Q: The target is the molybdate transport system regulatory protein: MEKKLRIRCWITLDQEKFFGPGRLQLLTLIQSEGSLSKAARQMGMSYKKAWDMVNDLNSRGSQAYVIFKKGGEKGGGAEITDHAKKLINRFAALERKLEKIAADEAAIMDML

The starting minibinder is: SKLKKKSLEFLKELLKDSKEYIEKNKKVNQAEFMEYHEKRLEKAAKYAKDPKEKEDAEFALYNAFVWALVFVQNGDLEGLEKYLNNAEKKVQ

The predicted pose of the binder on its target:
């Protein structure tokens, strides 16, 4: 039996989930793909769910996280803002620290 | 196909509704706009023959109506028409 301690963290605003692993992944894929549609497909997520996440981030956050640009070589696309890039980097760094803590925990695994 | 016909009907009504907002300088309520067109999208997508076709249709139609909202919010009639006319061609 493989035993593994998993840690998940998320940020809440007014006791409502705002940012966590799913939204981190979505923003990261929007950055690399330039497209909400492509990012959603890569996550196995419906377009509606991806759009709802973007809309919630932009409406409840202090600044926009995703902007939609018309035109260009690809017709239309999505970009993440500098505000989003800062959040992504800090949250990913936090996740790495938490995973290291989880990997080092042995005592609780002996209680299973 | 029936999905193709219903998708085209969705896009044509989306264009008509969206143009009215811009041409009449109507203030769009995002929640109402989304709810109205989501119901129409769901009705059209039901004509898909299997889950994969339904997913592909939903992606295309959701993308189209999200961009329609962006153009309406920006008052960009030219962008709206160009984008949705192209979306209609892709469905045909």
């Amino acid at each position: 039996m493989e035993k593994k301690l998993r840690i998940r963290c998320w940020i809440t605003l007014d006791q409502e989930k705002f940012f966590g692993p799913g939204r981190l992944q979505l923003l990261t894929l929007i950055q690399s793909e330039g497209s909400l549609s492509k990012a959603a497909r890569q996550m196995g997520m419906s377009y509606k769910k991806a759009w709802d996440m973007v809309n919630d981030l932009n409406s409840r956050g202090s600044q926009a996280y995703v902007i939609f640009k018309k035109g260009g070589e690809k017709g239309g696309g999505a970009e993440i803002t500098d505000h989003a890039k800062k959040l992504i980097n800090r949250f990913a760094a936090l996740e790495r620290k938490l995973e290291k803590i989880a990997a080092d925990e042995a005592a609780i695994m002996d209680m299973l | 196909s029936k999905l193709k016909k219903k998708s085209l009907e969705f896009l044509k009504e989306l264009l008509k509704d969206s143009k009215e907002y811009i041409e009449k300088n109507k203030k769009v309520n995002q929640a109402e706009f989304m709810e109205y067109h989501e119901k129409r999208l769901e009705k059209a997508a039901k004509y898909a023959k299997d889950p994969k076709e339904k997913e592909d249709a939903e992606f295309a139609l959701y993308n189209a109506f999200v961009w329609a909202l962006v153009f309406v919010q920006n008052g960009d009639l030219e962008g709206l028409e160009k984008y949705l006319n192209n979306a209609e061609k892709k469905v045909q």

All structures and binding effects here come from computation, not measurement.

In the first trial, do binder tryptophan 67 to phenylalanine and phenylalanine 71 to tyrosine together rate as positive, negative, or null for affinity?

A: Strongly negative, by prediction. In the starting binder's third helix, Trp67 lies against target Phe68, Lys69, Gly76 and Gly77, and Phe71 against target Lys70. Both positions stay aromatic, but the variant has no reliable placement on the target, and neither mutation can be blamed alone. The start remains the working design.

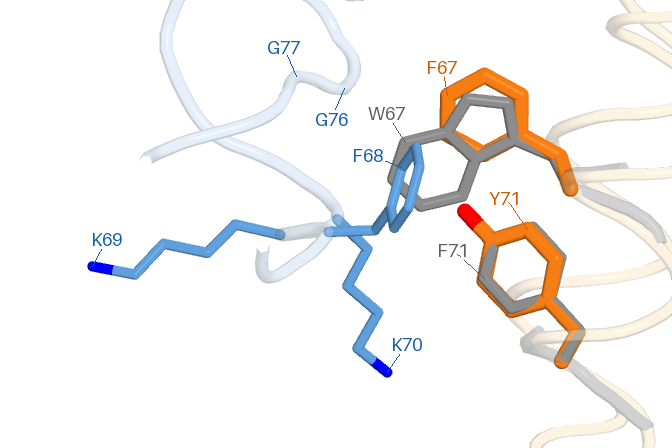
Tryptophan 67 to phenylalanine and phenylalanine 71 to tyrosine, overlaid on the earlier pose, with old side chains gray, new ones orange, and target Phe68, Lys69, Lys70, Gly76 and Gly77 blue. Each close-up shows one of several predicted models, with close polar atoms joined by dashes; the description keeps to bonds found in a majority of the models.

Q: Would the tyrosine 62 to phenylalanine variant outcompete the working design for the target?

A: No, it is predicted to lose badly. Tyr62, in the binder's third helix, rests on target Tyr47 and Lys48. Removing just its hydroxyl leaves no convincing complex. That suggests the polar tip matters, though the packing contacts do not show why.

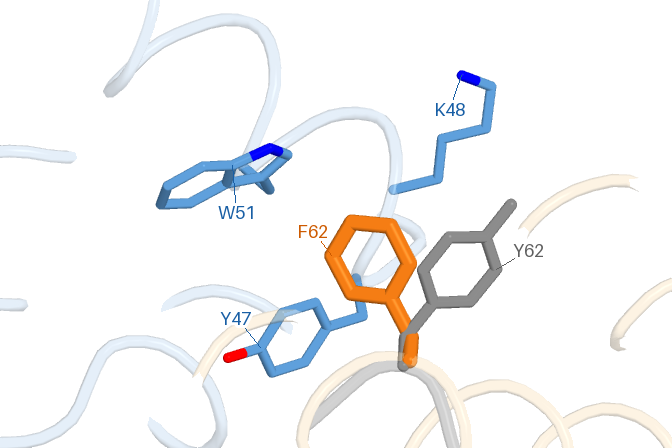
Tyrosine 62 to phenylalanine, overlaid near target Tyr47, Lys48 and Trp51.

Q: What is the expected affinity change for aspartate 56 to threonine with phenylalanine 71 to asparagine?

A: A large predicted decrease, with no dependable pose. Threonine lacks the charge for Asp56's salt bridge to target Arg41, and asparagine puts a small polar group where a ring meets target Lys70. Either loss could contribute.

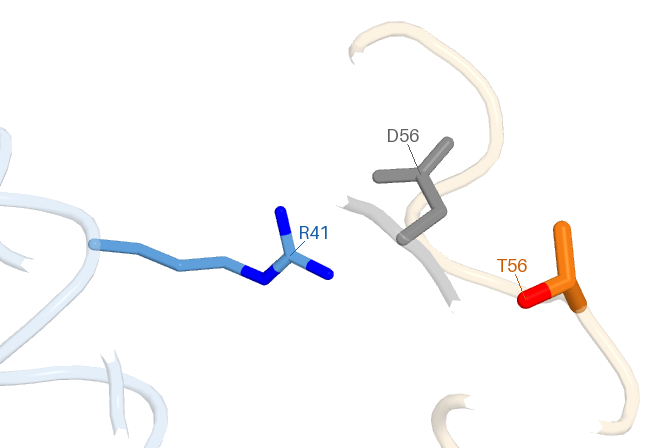
Aspartate 56 to threonine, overlaid near target Arg41.

Q: Rate asparagine 74 to serine as positive, negative, or null for affinity.

A: Positive, the prediction says. Asn74, late in the binder's third helix, has no lasting target contact, whereas serine hydrogen bonds to target Lys70. The shorter side chain may place its oxygen better for the lysine's amino group. Binder Val66 also gains contact with target Phe68. Ser74 joins the working design.

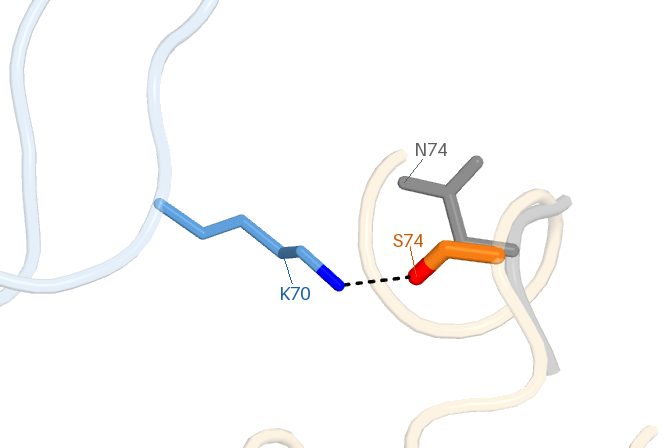
Asparagine 74 to serine, beside target Lys70.

Q: Would a variant with phenylalanine 59 to tryptophan and tryptophan 67 to tyrosine outcompete this working design?

A: No, it is expected to fall far behind, with its placement uncertain. Phe59, in the binder's third helix, nestles among target Ser37, Ala40, Arg41 and Tyr47, where a larger ring may not fit. Tyrosine at 67 also changes the surface offered to target Phe68 through Lys70, Gly76 and Gly77, so the cause is unresolved.

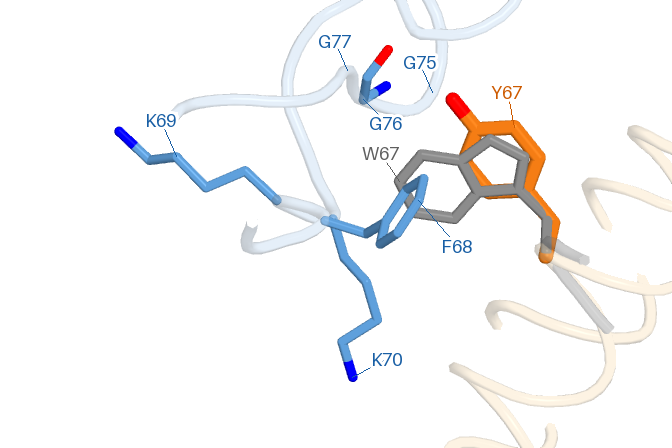
Tryptophan 67 to tyrosine, overlaid near target Phe68 through Lys70 and Gly75 through Gly77.

Q: What affinity change is expected from asparagine 63 to leucine plus leucine 69 to methionine?

A: A steep computed drop, without a credible complex. Binder Asn63 both touches and hydrogen bonds to target Tyr47, and leucine makes that spot wholly nonpolar. Further along the third helix, methionine replaces a branched side chain against target Trp51 with a more flexible one. The trial cannot separate these effects.

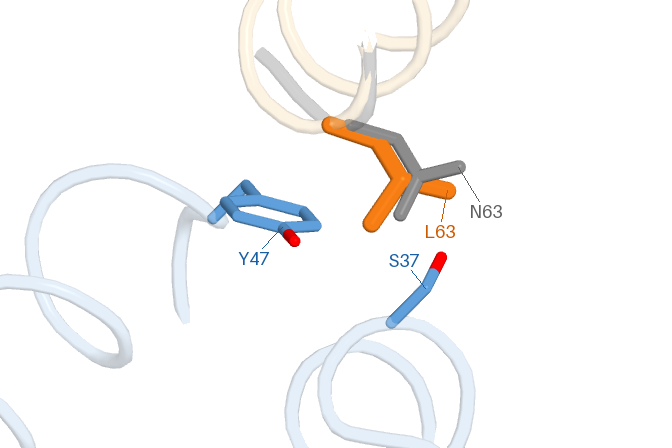
Asparagine 63 to leucine, overlaid near target Ser37 and Tyr47.

Q: Is valine 66 to methionine with tryptophan 67 to lysine positive, negative, or null for affinity?

A: Very negative, as modelled, and no clear pose emerges. Binder Val66 sits among target Tyr47, Trp51 and Phe68, which a longer side chain might crowd. Lysine at 67 would bring positive charge toward target Lys69 and Lys70, so repulsion is another possible cause.

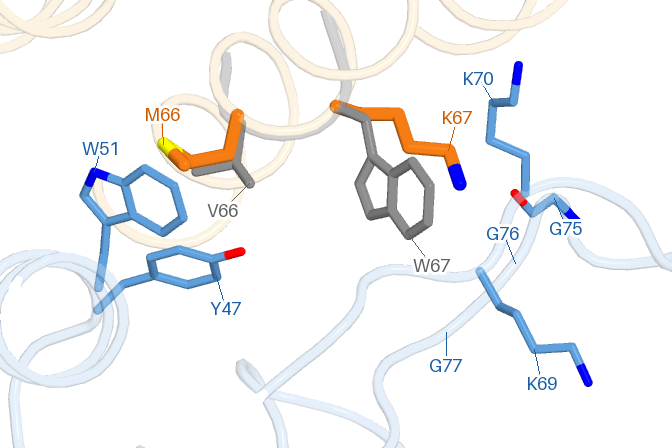
Tryptophan 67 to lysine and valine 66 to methionine, overlaid near target Tyr47, Trp51, Lys69 and Lys70.

Q: Would phenylalanine 71 to alanine beat the working design for the target?

A: No, it loses heavily in the prediction and has no trustworthy placement. The ring of binder Phe71 leans on target Lys70, probably covering the lysine's hydrocarbon stem, which a methyl group could hardly do. As a lone mutation, this shows that position 71 matters in itself.

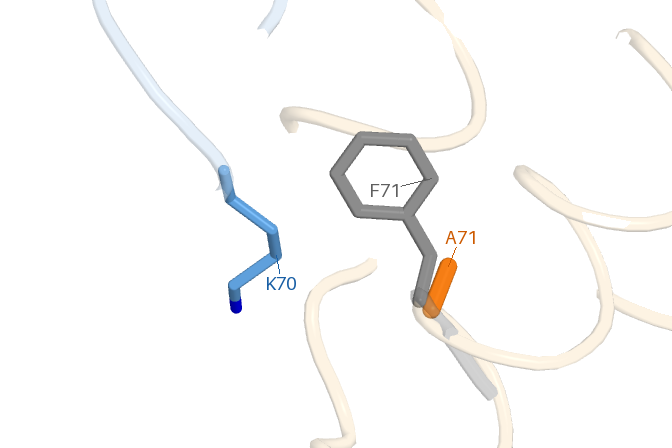
Phenylalanine 71 to alanine, overlaid near target Lys70.

Q: How is affinity expected to change with aspartate 56 to proline?

A: It is predicted to fall sharply, leaving no settled pose. Proline cannot keep the salt bridge to target Arg41, but it also lacks the backbone hydrogen a helix needs. The damage may therefore come from distorting the binder's third helix more than from losing the charge.

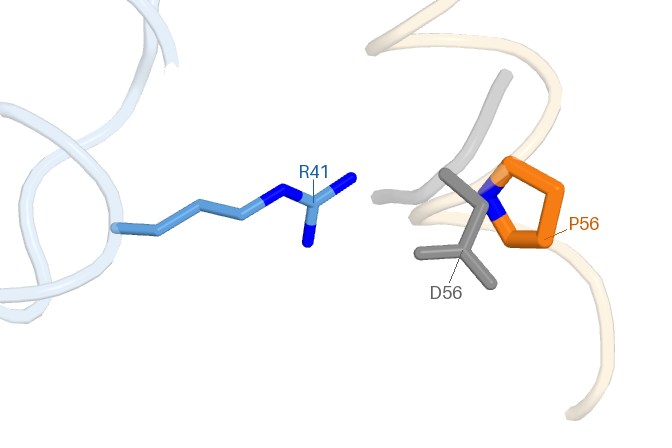
Aspartate 56 to proline, overlaid near target Arg41.

Q: Rate phenylalanine 71 to isoleucine with serine 74 to glycine: positive, negative, or null?

A: Strongly negative for predicted affinity, with no reliable complex. Both binder residues engage target Lys70. Isoleucine stays nonpolar but lacks the flat ring, while glycine removes the hydrogen-bonding hydroxyl and may loosen the helix. Their separate shares are unknown.

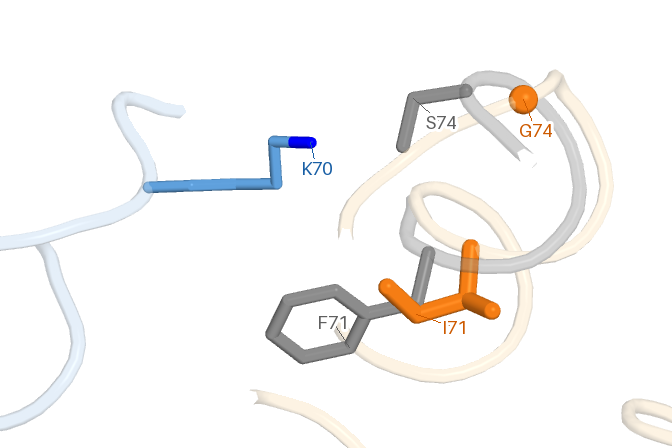
Phenylalanine 71 to isoleucine and serine 74 to glycine, overlaid near target Lys70.

Q: Would glutamate 55 to lysine with asparagine 63 to phenylalanine outcompete the working design?

A: No, it is expected to lose by a wide margin, and its pose is unresolved. Binder Glu55 only grazes target Arg41, but lysine there could repel it. Phenylalanine at 63 replaces a small polar partner of target Tyr47 with a bulky nonpolar ring, which might also fit poorly.

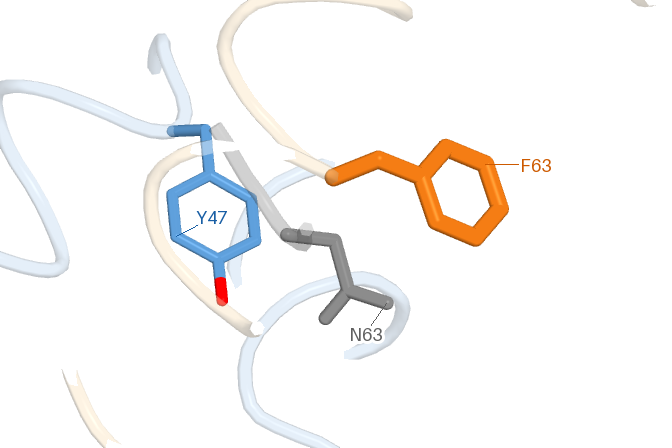
Asparagine 63 to phenylalanine, overlaid near target Tyr47.

Q: What is the expected affinity change for asparagine 63 to glutamate?

A: A predicted increase. Glutamate still lies against target Tyr47, although asparagine's hydrogen bond is gone, so that bond appears dispensable. Negative charge may suit a target surface rich in lysine, but the contacts alone do not explain the gain. The working design now carries Glu63 and Ser74.

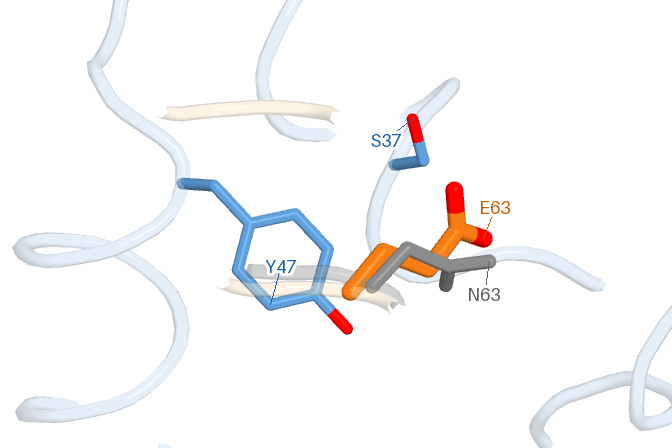
Asparagine 63 to glutamate, beside target Ser37 and Tyr47.

Q: Does glutamate 42 to serine with phenylalanine 59 to isoleucine rate as positive, negative, or null?

A: Deeply negative for computed affinity. Glu42, in the binder's second helix, merely brushes target Lys48, while Phe59 fits against target Ser37, Ala40, Arg41, Ser46 and Tyr47. Neither replacement holds a steady contact. Binder Asp56 also loses its salt bridge to target Arg41, though binder Asn86 gains a hydrogen bond to the backbone of target Glu73. The missing ring seems the likelier cause, but it is not tested alone.

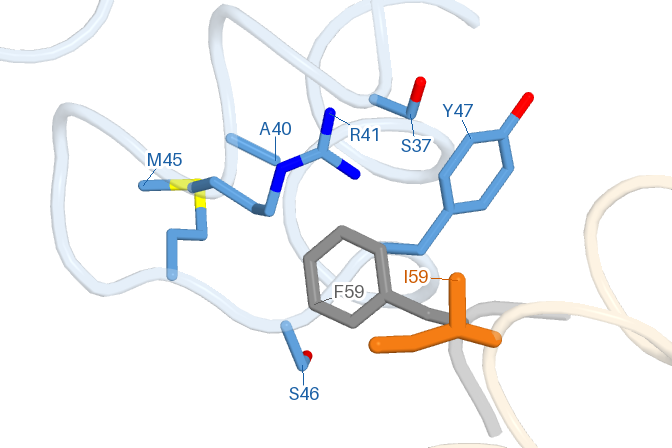
Phenylalanine 59 to isoleucine, among target Ser37, Ala40, Arg41, Met45, Ser46 and Tyr47.

Q: Would glutamate 38 to glycine win the target from the working design?

A: No, it is predicted to lose. Glu38, in the binder's second helix, forms a salt bridge with target Lys48 while sitting near the like-charged target Asp52. Glycine has neither interaction, and binder Tyr83 loses contact with target Lys74. The attraction, perhaps along with helix stability, seems to outweigh any relief from repulsion.

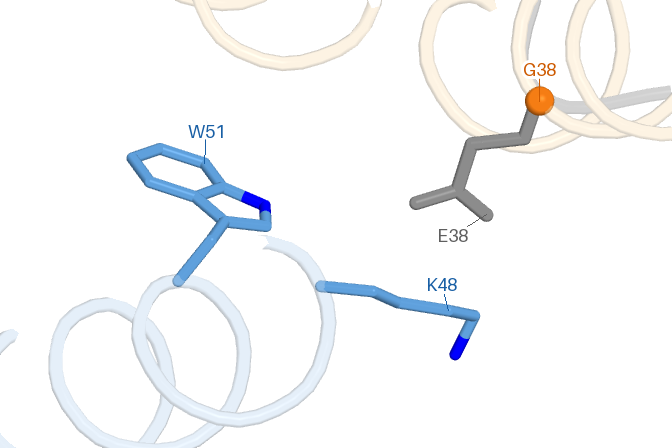
Glutamate 38 to glycine, beside target Lys48 and Trp51.

Q: What should happen to affinity with glutamate 78 to lysine?

A: Nothing to speak of, by prediction. Position 78, in the binder's fourth helix, makes no consistent target contact with either side chain, which probably explains why reversing its charge matters so little. The working design keeps Glu78.

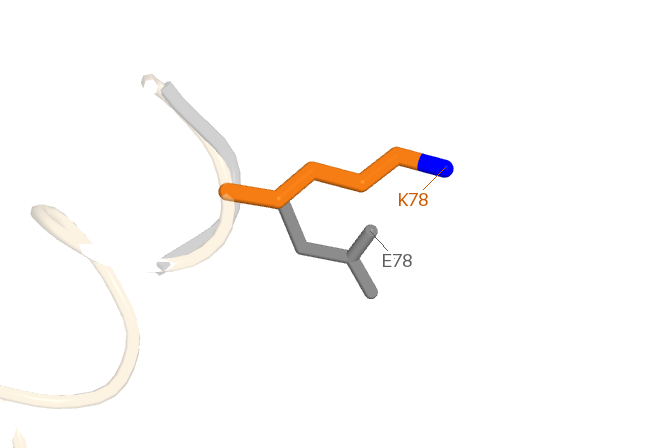
Glutamate 78 to lysine, with no target residue near enough to draw.

Q: Rate tryptophan 67 to valine as positive, negative, or null for affinity.

A: Null, most likely, going by the prediction. Binder Trp67 spreads across target Phe68 through Lys70 and Gly75 through Gly77, whereas valine just reaches Gly76. Binder Val70 also loses contact with target Phe68, and Ser74 its hydrogen bond to target Lys70. The contacts do not explain this tolerance, and it cautions against blaming the earlier paired failures on losing tryptophan. Trp67 stays.

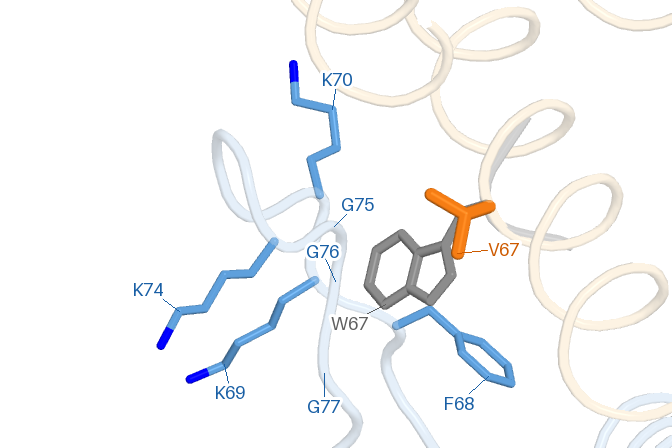
Tryptophan 67 to valine, beside target Phe68 through Lys70 and Lys74 through Gly77.

Q: Would phenylalanine 65 to isoleucine with asparagine 86 to histidine outcompete the working design?

A: Yes, by a large predicted margin. In the binder's fourth helix, Asn86 scarcely reaches target Glu73, while histidine's ring settles against that loop residue. Position 65, in the third helix, has no steady target contact before or after, but might alter how the binder's helices fit together. Binder Gln30 and Tyr62 gain packing against target Trp51, and Glu38 against target Lys48, while the salt bridge from Asp56 to target Arg41 disappears. Neither mutation can claim sole credit, and both enter the working design.

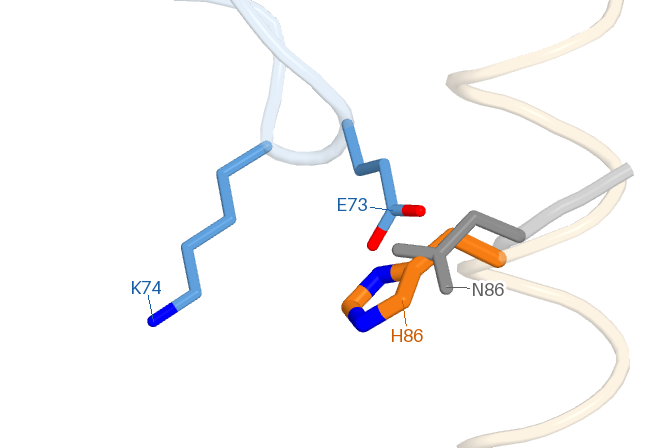
Asparagine 86 to histidine, beside target Glu73 and Lys74.

Q: What is the expected affinity change for glutamate 63 to tryptophan with valine 70 to leucine?

A: A large modelled decrease, with no convincing pose. Binder Glu63 meets target Tyr47, and Val70 meets target Phe68 and Lys70. Both replacements add bulk to the third helix's binding face, and one removes a negative charge, so crowding or lost polarity could be responsible. Neither is kept.

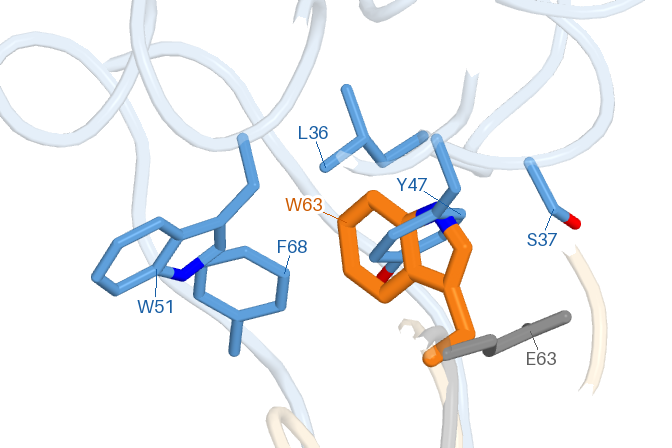
Glutamate 63 to tryptophan, overlaid near target Leu36, Ser37, Tyr47, Trp51 and Phe68.

Q: Which design comes out best overall?

A: The one combining asparagine 63 to glutamate, phenylalanine 65 to isoleucine, asparagine 74 to serine and asparagine 86 to histidine. It is predicted to bind far better than the start, with a confidently modelled interface.

Its sequence is: SKLKKKSLEFLKELLKDSKEYIEKNKKVNQAEFMEYHEKRLEKAAKYAKDPKEKEDAEFALYEAIVWALVFVQSGDLEGLEKYLNHAEKKVQ

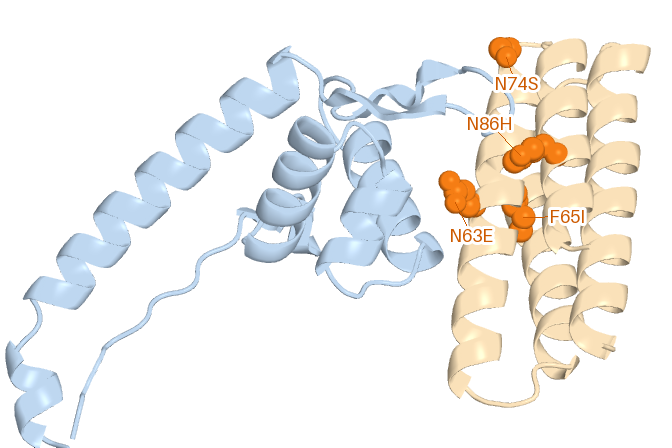
The whole final complex, with the target pale blue, the binder pale orange and side chains that differ from the start as orange spheres.

Q: What does this target want from a binder?

A: The predictions favor an aromatic face on the binder's third helix: Phe59 beside target Ser37, Arg41 and Tyr47; Tyr62 against target Tyr47, Lys48 and Trp51; and Phe71 on target Lys70. Single mutations support Tyr62 and Phe71, while the evidence for Phe59 and for compact valines at 66 and 70 comes from pairs. Trp67 covers much surface, yet valine does about as well.

Around that face, they favor acidic or polar partners for the target's lysines: Glu38 for Lys48, and Ser74 and Asp76 for Lys70. Glutamate is preferred at binder position 63, as is the pairing of Ile65 with His86, which meets target Glu73. Binder Gln30 and Met34 cover target Trp51, though neither is varied.

They disfavor removing Tyr62's hydroxyl, shrinking Phe71, or putting proline at 56 or glycine at 38. Large nonpolar residues at 63 also look best avoided, although each fares poorly alongside another mutation.